# Tuning an antibody Fv against a Lactobacillales ABM domain-containing protein

The surface this antibody covered on its target, an ABM domain-containing protein from Lactobacillales, was mostly helical. It combined a hydrophobic patch, partly formed by strand residues, with polar and charged side chains.

Target sequence: MKVINASFFIKGDQRDNFLSDTKELISETRKEDGCLAYNLYESLEERNTFIMVEIWKDQFAIDTHNQNPLLQNFVSKIADYSLKAPDLKISELGE

Starting Fv: VH: QVQLVQSGAEVKKPGASVKVSCKASGYTLDMYKINWMRQAPGQGLEWMGWISPAFGIATYADKFQGRVTFTLDTSISTAYMELSRLRSDDTAVYYCARAESGYDYTGKLKWGQGTLVTVSS VL: DVVMTQSPLSLPVTLGQPASISCRSSQSLLDKYGKNYLHWYLQKPGQSPQLLIYLASNREWGVPDRFSGSGSGTDFTLKISRVEAEDVGVYYCMQVLQARYTFGQGTKLEIK

In silico complex, binder last:
Amino acid sequence: MKVINASFFIKGDQRDNFLSDTKELISETRKEDGCLAYNLYESLEERNTFIMVEIWKDQFAIDTHNQNPLLQNFVSKIADYSLKAPDLKISELGE
Amino acid sequence: QVQLVQSGAEVKKPGASVKVSCKASGYTLDMYKINWMRQAPGQGLEWMGWISPAFGIATYADKFQGRVTFTLDTSISTAYMELSRLRSDDTAVYYCARAESGYDYTGKLKWGQGTLVTVSS
Amino acid sequence: DVVMTQSPLSLPVTLGQPASISCRSSQSLLDKYGKNYLHWYLQKPGQSPQLLIYLASNREWGVPDRFSGSGSGTDFTLKISRVEAEDVGVYYCMQVLQARYTFGQGTKLEIK
Repeated sequence: MKVINASFFIKGDQRDNFLSDTKELISETRKEDGCLAYNLYESLEERNTFIMVEIWKDQFAIDTHNQNPLLQNFVSKIADYSLKAPDLKISELGE
Repeated sequence: QVQLVQSGAEVKKPGASVKVSCKASGYTLDMYKINWMRQAPGQGLEWMGWISPAFGIATYADKFQGRVTFTLDTSISTAYMELSRLRSDDTAVYYCARAESGYDYTGKLKWGQGTLVTVSS
Repeated sequence: DVVMTQSPLSLPVTLGQPASISCRSSQSLLDKYGKNYLHWYLQKPGQSPQLLIYLASNREWGVPDRFSGSGSGTDFTLKISRVEAEDVGVYYCMQVLQARYTFGQGTKLEIK
């Protein structure tokens, strides 16, 4: 299993746009085969700092997700929402 | 202010590959996607695709899928487009373009100066 | 992909006369916030494309006020109230709503 932690650092005036666009992305991503978890959280201490916690069955599921038009549209807009570049951490769950 | 400076003109034979560079100044390649377009002589603009620095994801127009590869070297703020198995109808000016920063999402682009690639036998 | 269709493709105009260019998209370019993700570019001979109008109706900084854009959804128009010699070139509409950007075919404006 693979874990992706994607941190987002969102401009205050883009918060509502970001959250609105991620709502649809989250809903459709949870329907994908191999998506085991896909949840967005906000920092209690830093407003507009978010983390998407994702659990995927394998790399094939991630590769399939990366071709999803909703993800590609979200990726195309991320710079407009952001104060700085997102931080992606990918790890393997041990067996 | 963003400036995109592309590599110089190239002359290639059919079957070869070409790699065009696009160096950004005034910002780092860390979150804004880099678009690639081309324009054959006397023809319209074609979108070839984009690469996202933030996610390491590239999207290619169907016409170029399998022949084009986008890469980044963020340490020197440079994007690359490599087109393989060149044909005479790949003769075109190739442009890189990036969204302007500091405003609401609009999809506005800053364009590089273009790179002429000539494919002839 | 969203297909963008321009008309006319060739536009000879007398200096000082108005010009109008149409752009139609195969899908609506109106987003849920009421913005139309359609841009107009001018490519002057020998130059890179330059932005004229963004989001259907907003003039880019430094663009003369004789240029205006209008339309919504699938039908868009670029107007030049009085064509000047410096307006010669090829005009493109471009959609940027879908991540796979697409251009119209171009409209070549010439002084006759």

Every structure here, and every gain, loss or neutral result, was estimated by computation rather than measured. Antibody residues carry H: (heavy) or L: (light), target residues have no prefix, and numbering is sequential along each chain. Each candidate was built on, and compared with, the best design so far, called the reference.

## Candidate 1: H:M31V, H:F55K, H:T106Y, L:Q98N

These changes gave a large predicted loss. No reliable complex emerged to inspect, but H:Phe55 in CDR-H2 had sat against Phe8, Val75, Ile78, Pro86 and Leu88, a plausibly poor home for charged lysine. Valine also shortened H:Met31, which had reached Ala79, Lys84 and Ala85 from CDR-H1.

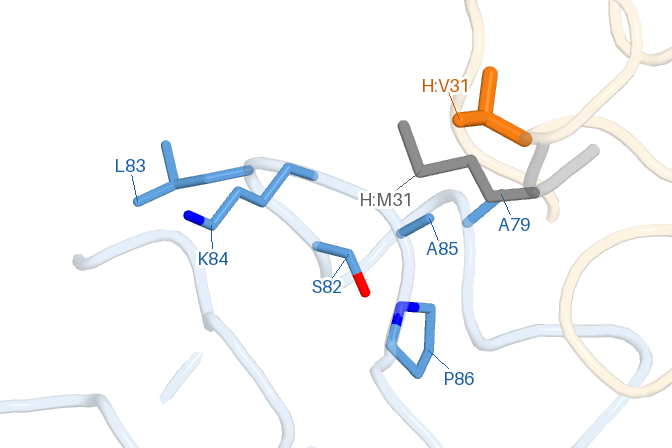
H:M31V near Ala79, Lys84 and Ala85, overlaid on the earlier pose, with the old side chain gray, the new one orange and target residues blue. Only one of the repeated predictions is pictured each time, with dashes for its possible hydrogen bonds; a bond that most other predictions lack is treated as absent in the text.

## Candidate 2: H:Y32W, H:F55W, H:D104R, H:T106N

Predicted affinity decreased. Both tryptophans kept their predecessors' partners, H:Arg104 found no steady one, and H:Asn106 added a backbone hydrogen bond with Asp80. L:Tyr33 gained hydrogen bonds too, while H:Met31 lost Lys84, so the contacts did not readily explain the decline.

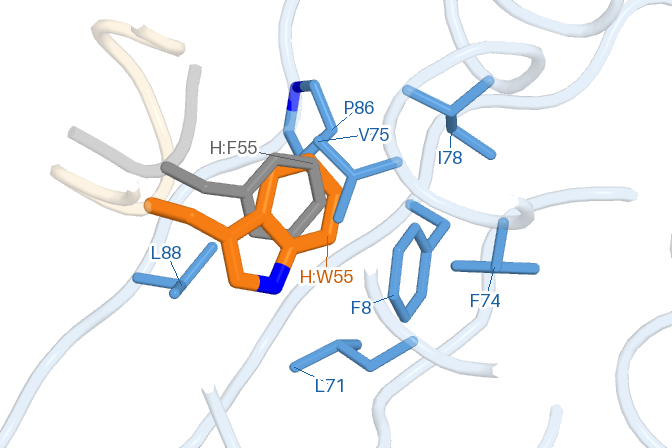
H:F55W beside Phe8, Val75, Ile78 and Leu88.

## Candidate 3: H:M31F, H:F55L, H:T59H, L:K32Y

This set was predicted to diminish binding sharply, and its placement was uncertain. It removed the aromatic ring from the hydrophobic patch and replaced both H:Thr59, which had hydrogen-bonded to Gln72, and L:Lys32, which had formed a salt bridge with Asp21. No change could be blamed alone.

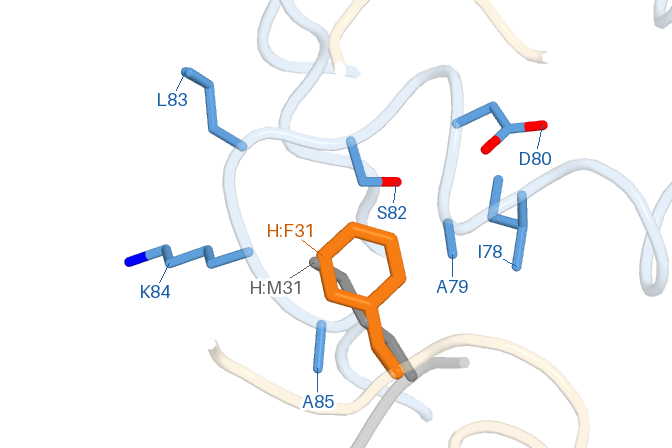
H:M31F overlaid on the earlier pose, near Ala79, Lys84 and Ala85.

## Candidate 4: H:F55Y, H:T106R

Predicted binding was essentially unchanged, and the reference stayed. H:Tyr55 kept the hydrophobic contacts except Pro86. In CDR-H3, H:Arg106 reached Ser76 and made a salt bridge with Asp80, but also lay against Lys77, where repulsion may have cancelled the benefit.

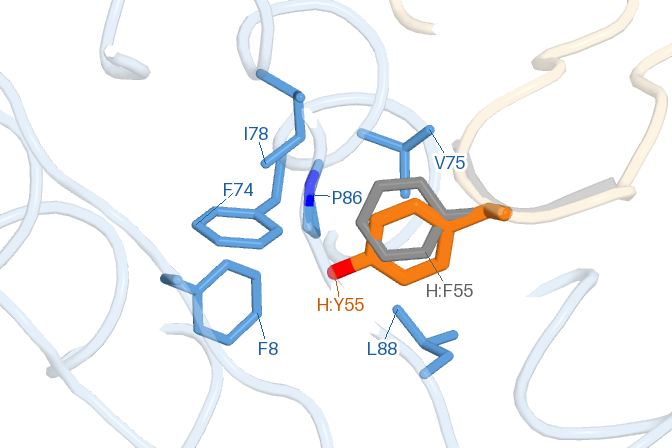
H:F55Y with Phe8, Val75, Pro86 and Leu88.

## Candidate 5: H:F55N, L:K32A

The pair produced a steep predicted loss, without a dependable pose. Asparagine put a small polar group where a ring had met nonpolar side chains, and alanine could not reproduce the bonds from L:Lys32 to Ser20 and Asp21. Either could have been costly.

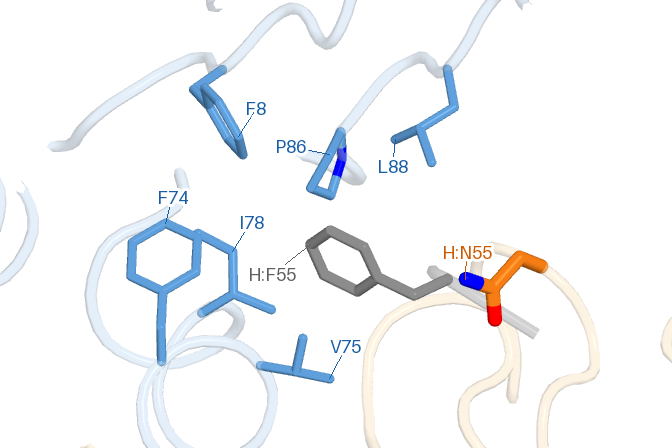
H:F55N superimposed on the earlier pose, near Phe8, Val75 and Leu88.

## Candidate 6: H:M31L, L:Y33R

Together these were predicted to boost binding, and both entered the reference. H:Leu31 kept Ala79 and Ala85 while trading Lys84 for Ser82. In CDR-L1, where tyrosine had simply rested on Asn17, L:Arg33 added a hydrogen bond to it and a salt bridge with Asp21, perhaps outweighing its closeness to positive Lys77.

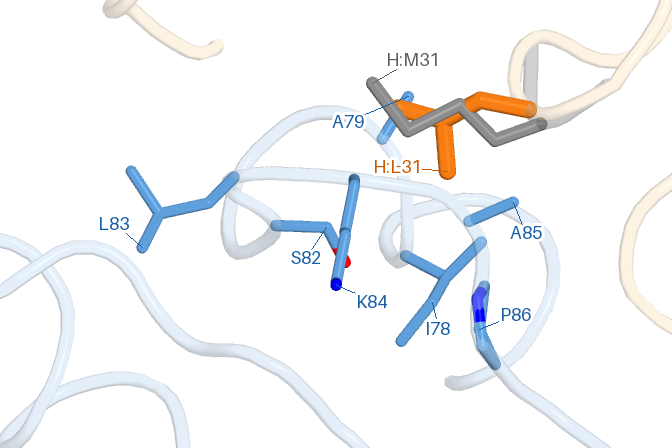
H:M31L beside Ala79, Ser82 and Ala85.

## Candidate 7: H:F55Y, L:Q98E

The result was a predicted loss. H:Tyr55 gave up Ile78 and Pro86, while L:Glu98 in CDR-L3 preserved glutamine's hydrogen bond to Asn73. Thinner packing or the added charge might have mattered, although the same tyrosine had been part of a neutral pair earlier.

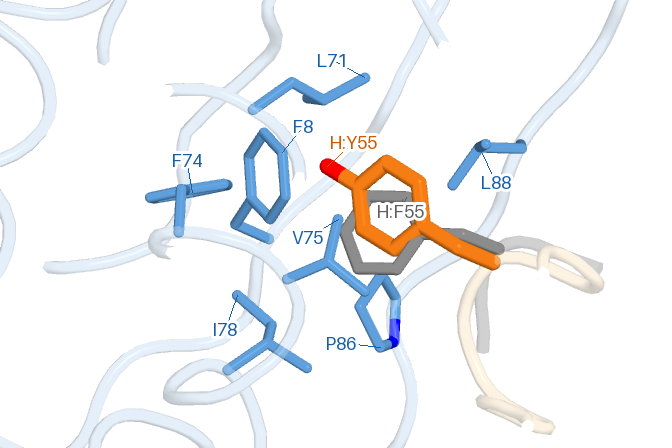
H:F55Y with Phe8, Val75, Ile78 and Pro86.

## Candidate 8: H:F55Y, H:Y103R

Predicted affinity increased, and both changes were carried forward. H:Tyr55 again lost Ile78 and Pro86 but now touched Phe74. H:Tyr103 had only grazed Lys11 and Gln14, whereas arginine formed a salt bridge with Asp13 and a backbone hydrogen bond with Gln14. Asp80 also gained bonds from H:Tyr32 and H:Gly102. Given the earlier H:Tyr55 results, arginine seemed the likelier contributor, though it was never tested alone.

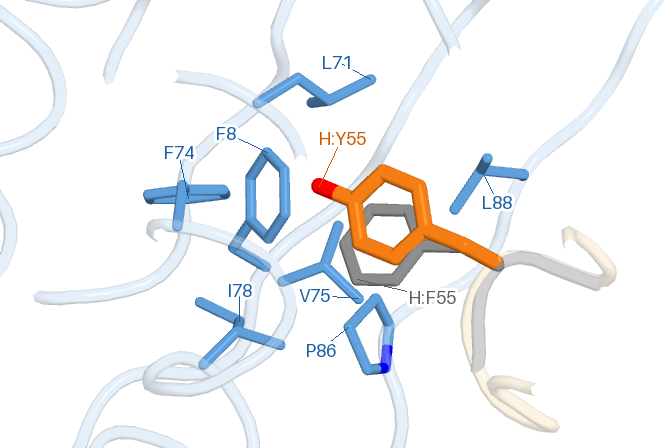
H:F55Y among Phe8, Phe74, Val75 and Leu88.

## Candidate 9: H:W50L, H:A58T

These CDR-H2 changes were predicted to diminish binding. H:Trp50 had covered Gln72 and Val75, and the smaller leucine held neither. New hydrogen bonds to Gln67, including a backbone one involving H:Thr58, apparently did not compensate.

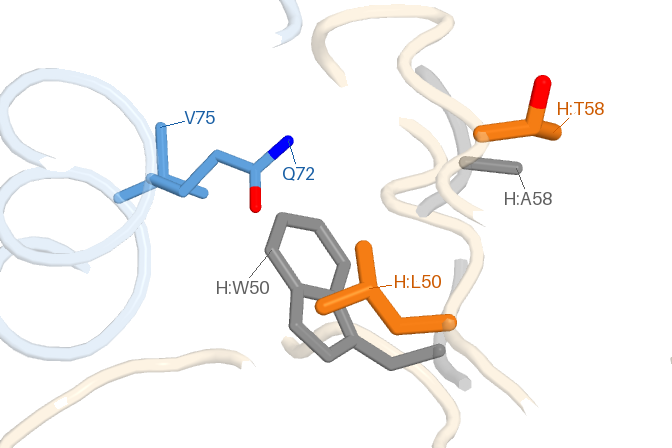
H:W50L and H:A58T with Gln72 and Val75.

## Candidate 10: H:L31F, H:G102V

Predicted affinity fell heavily, and the complex could not be modelled with confidence. H:Gly102 had made backbone hydrogen bonds with Lys11 and Asp80, possibly in a conformation that branched valine disfavors. Phenylalanine may also have fitted poorly where leucine had met Ala79 and Ala85.

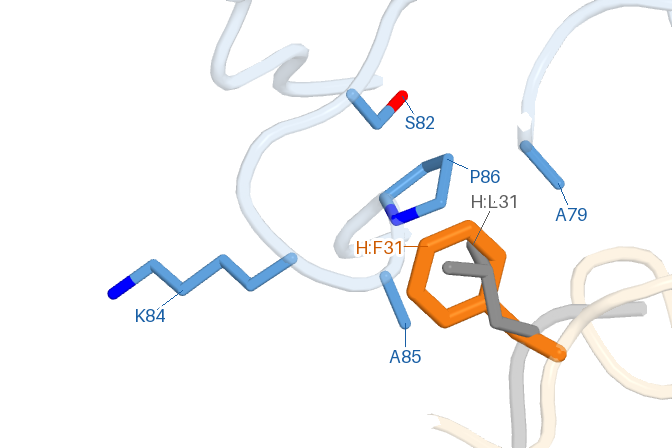
H:L31F near Ala79, Ser82 and Ala85.

## Candidate 11: H:Y55F, H:S101T, H:G102E, H:D104M

This combination brought a predicted loss. H:Phe55 recovered Ile78 and Pro86 but left Phe74, and H:Glu102 kept the backbone bond with Lys11 but not Asp80. H:Thr101 and H:Met104 made little or no contact. Although H:Thr106 picked up Asp80, hydrogen bonds from H:Tyr32, H:Lys33 and H:Arg103 disappeared, suggesting that altering CDR-H3 had disturbed its neighbors.

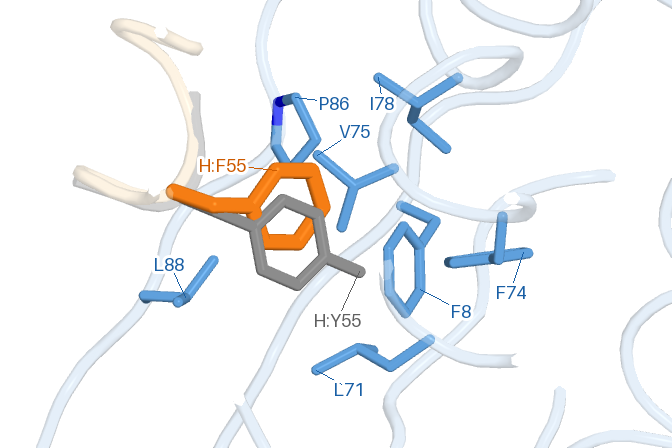
H:Y55F beside Phe8, Ile78, Pro86 and Leu88.

## Candidate 12: H:T59H, L:K32S, L:L97G, L:Q98L

A large predicted loss followed. H:His59 maintained the Gln72 contacts, which pointed toward the light chain. There, short L:Ser32 lost Ser20 and Asp21, L:Gly97 made no steady contact, and nonpolar L:Leu98 dropped the hydrogen bond to Asn73. Heavy-chain bonds to Ser76 and Asp80 went as well.

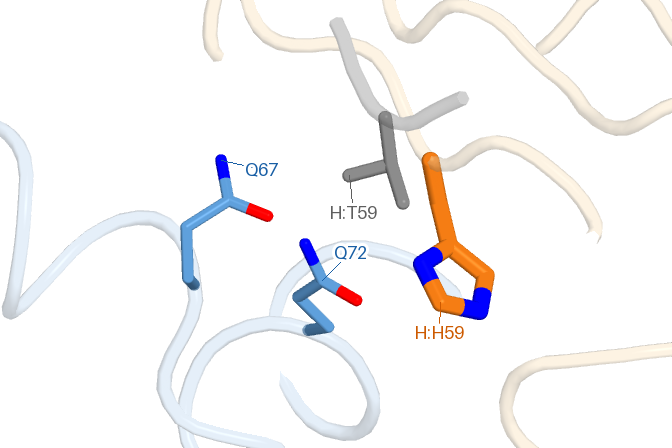
H:T59H with Gln67 and Gln72.

## Candidate 13: H:Y32H, H:Y105L, H:T106N, L:R33S

Predicted affinity held about level, so nothing was kept. L:Ser33 let go of Asn17 and Asp21, and H:His32 stayed on Ala79 without bonding to Asp80. In possible compensation, H:Leu105 made a backbone hydrogen bond with Asp80 and H:Asn106 bonded to Ser76.

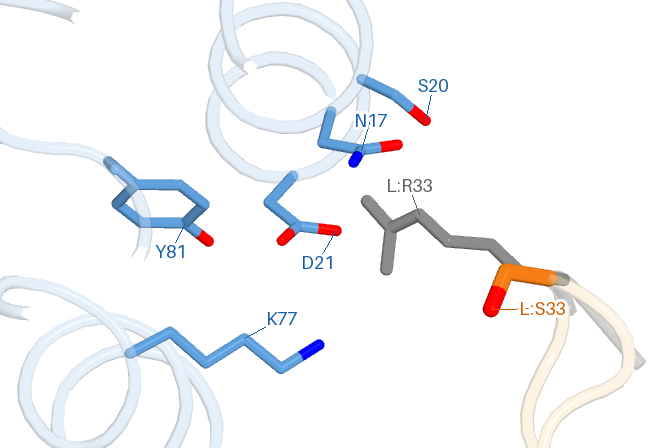
L:R33S near Asn17, Asp21 and Lys77.

## Candidate 14: H:W50F, H:Y105W, L:R33T, L:Q98S

These were predicted to diminish binding greatly. H:Trp105 retained Ser76 and Lys77, but the smaller replacements all shed contacts: H:Phe50 lost Val75, L:Thr33 lost Asn17 and Asp21, and L:Ser98 lost the Asn73 hydrogen bond. Since candidate 13 had tolerated losing L:Arg33, that loss alone seemed an insufficient explanation.

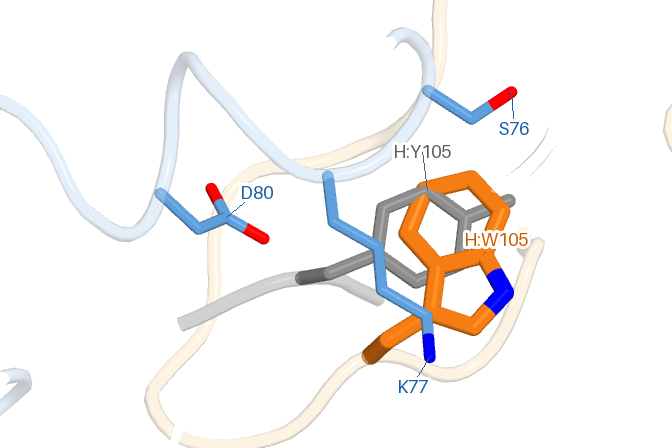
H:Y105W beside Ser76, Lys77 and Asp80.

## Candidate 15: H:L31K, H:Y105H

Computed affinity decreased sharply. H:Lys31 added hydrogen bonds to the backbone of Ala79 and Ser82, and H:His105 left Ser76 and bonded to Asp80. However, H:Tyr32 and H:Gly102 lost their bonds to Asp80, and H:Lys33 its bond to Ser76. Those losses, or the cost of stripping water from lysine, may have outweighed the additions.

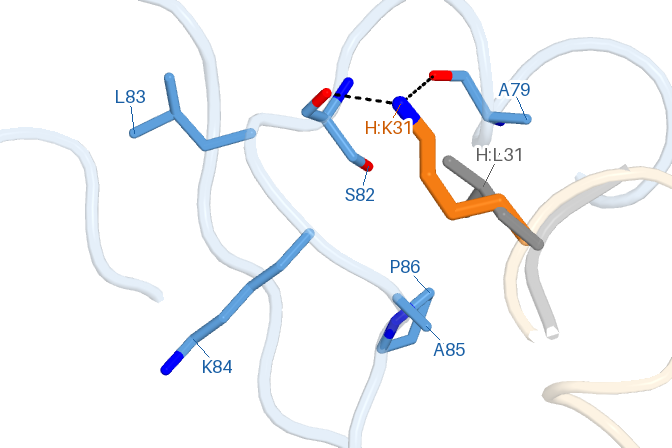
H:L31K with Ala79, Ser82 and Ala85.

## Candidate 16: H:Y32D, H:K33L, H:G107A, L:Q98E

This set gave a predicted gain and became the reference. H:Leu33 lay against Ser76 without lysine's hydrogen bond, H:Asp32 lost the Asp80 bond and only skimmed Ala79, and H:Leu31 shifted from Ala85 to Ile78 and Ser82. L:Glu98 kept Asn73, while H:Ala107 had no steady partner. With hydrogen bonds also lost in CDR-H3, the contacts offered no clear explanation, though leucine may have been cheaper to bury than lysine.

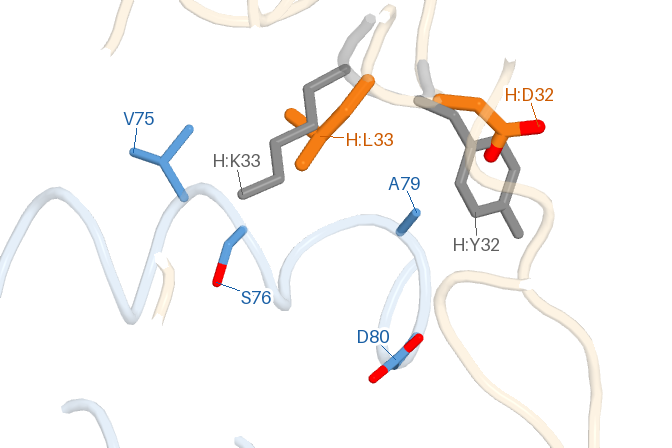
H:K33L and H:Y32D near Ser76, Ala79 and Asp80.

## Candidate 17: H:L31H, H:R103H

The two histidines led to a large predicted loss and no trustworthy pose. One put a polar ring where leucine had nestled against Ile78, Ala79 and Ser82. The other largely removed a positive charge near Asp13, although H:Arg103 had by then been making only marginal contact.

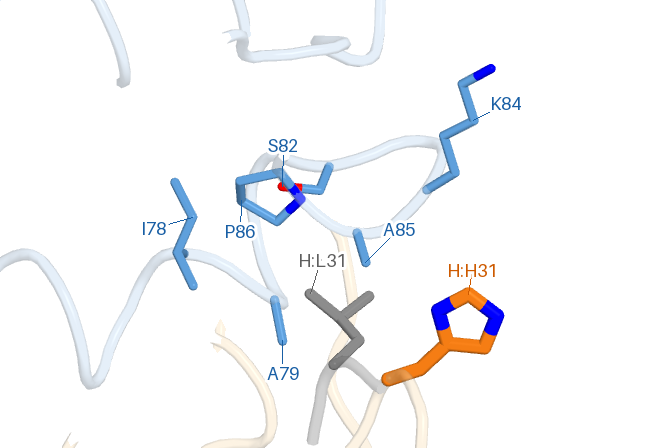
H:L31H overlaid on the earlier pose, near Ile78, Ala79 and Ser82.

## Candidate 18: H:G102D, L:R33N

Modelled binding dropped steeply, again without a reliable complex. Aspartate may have constrained the loop at H:Gly102, beside Lys11, or been repelled by Asp80. Asparagine shortened a side chain that had rested on Asn17.

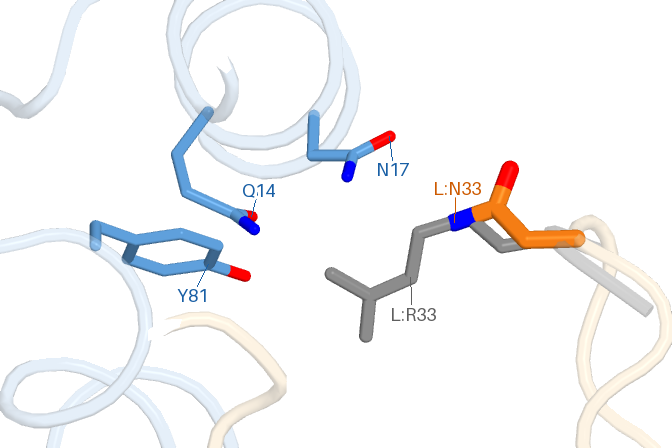
L:R33N superimposed on the earlier pose, near Gln14, Asn17 and Tyr81.

## The final design and what the predictions favored

Candidate 16 was the overall best, with a large predicted gain over the start. It carried H:M31L, H:Y32D, H:K33L, H:F55Y, H:Y103R, H:G107A, L:Y33R and L:Q98E, and its interface was modelled with confidence.

Final Fv: VH: QVQLVQSGAEVKKPGASVKVSCKASGYTLDLDLINWMRQAPGQGLEWMGWISPAYGIATYADKFQGRVTFTLDTSISTAYMELSRLRSDDTAVYYCARAESGRDYTAKLKWGQGTLVTVSS VL: DVVMTQSPLSLPVTLGQPASISCRSSQSLLDKRGKNYLHWYLQKPGQSPQLLIYLASNREWGVPDRFSGSGSGTDFTLKISRVEAEDVGVYYCMQVLEARYTFGQGTKLEIK

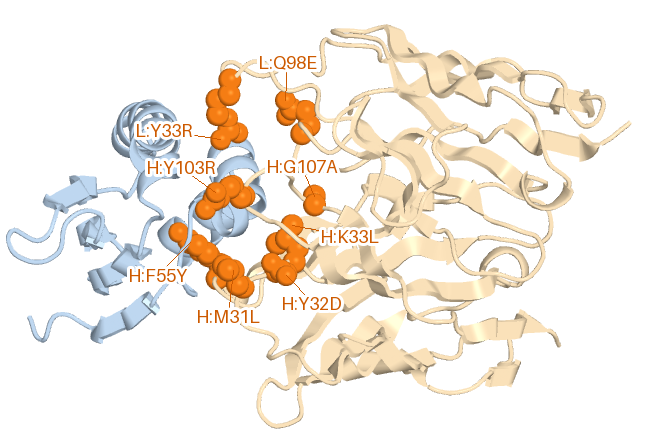
The final complex, with the target pale blue, the antibody pale orange and side chains that differ from the start as orange spheres.

Because changes always came in groups, single-position preferences remained inferences. The predictions favored an aromatic core: tyrosine or phenylalanine at H:55 against Phe8, Val75 and Leu88, and tryptophan at H:50 over Gln72 and Val75. Leucine suited H:31 near Ala79 and H:33 at Ser76.

Around that core, they favored polar partners: L:Lys32 for Ser20 and Asp21, H:Thr59 for Gln72, glutamine or glutamate at L:98 for Asn73, and H:Ser101 and H:Thr106 for Asp80. Arginines at H:103 and L:33 accompanied predicted gains, although their salt bridges did not persist.

The predictions argued against nonaromatic residues at H:55, smaller ones at H:50, aromatic or charged ones at H:31, and replacing H:Gly102 or L:Lys32. Extra hydrogen bonds alone were a poor guide, especially when existing contacts were lost alongside them.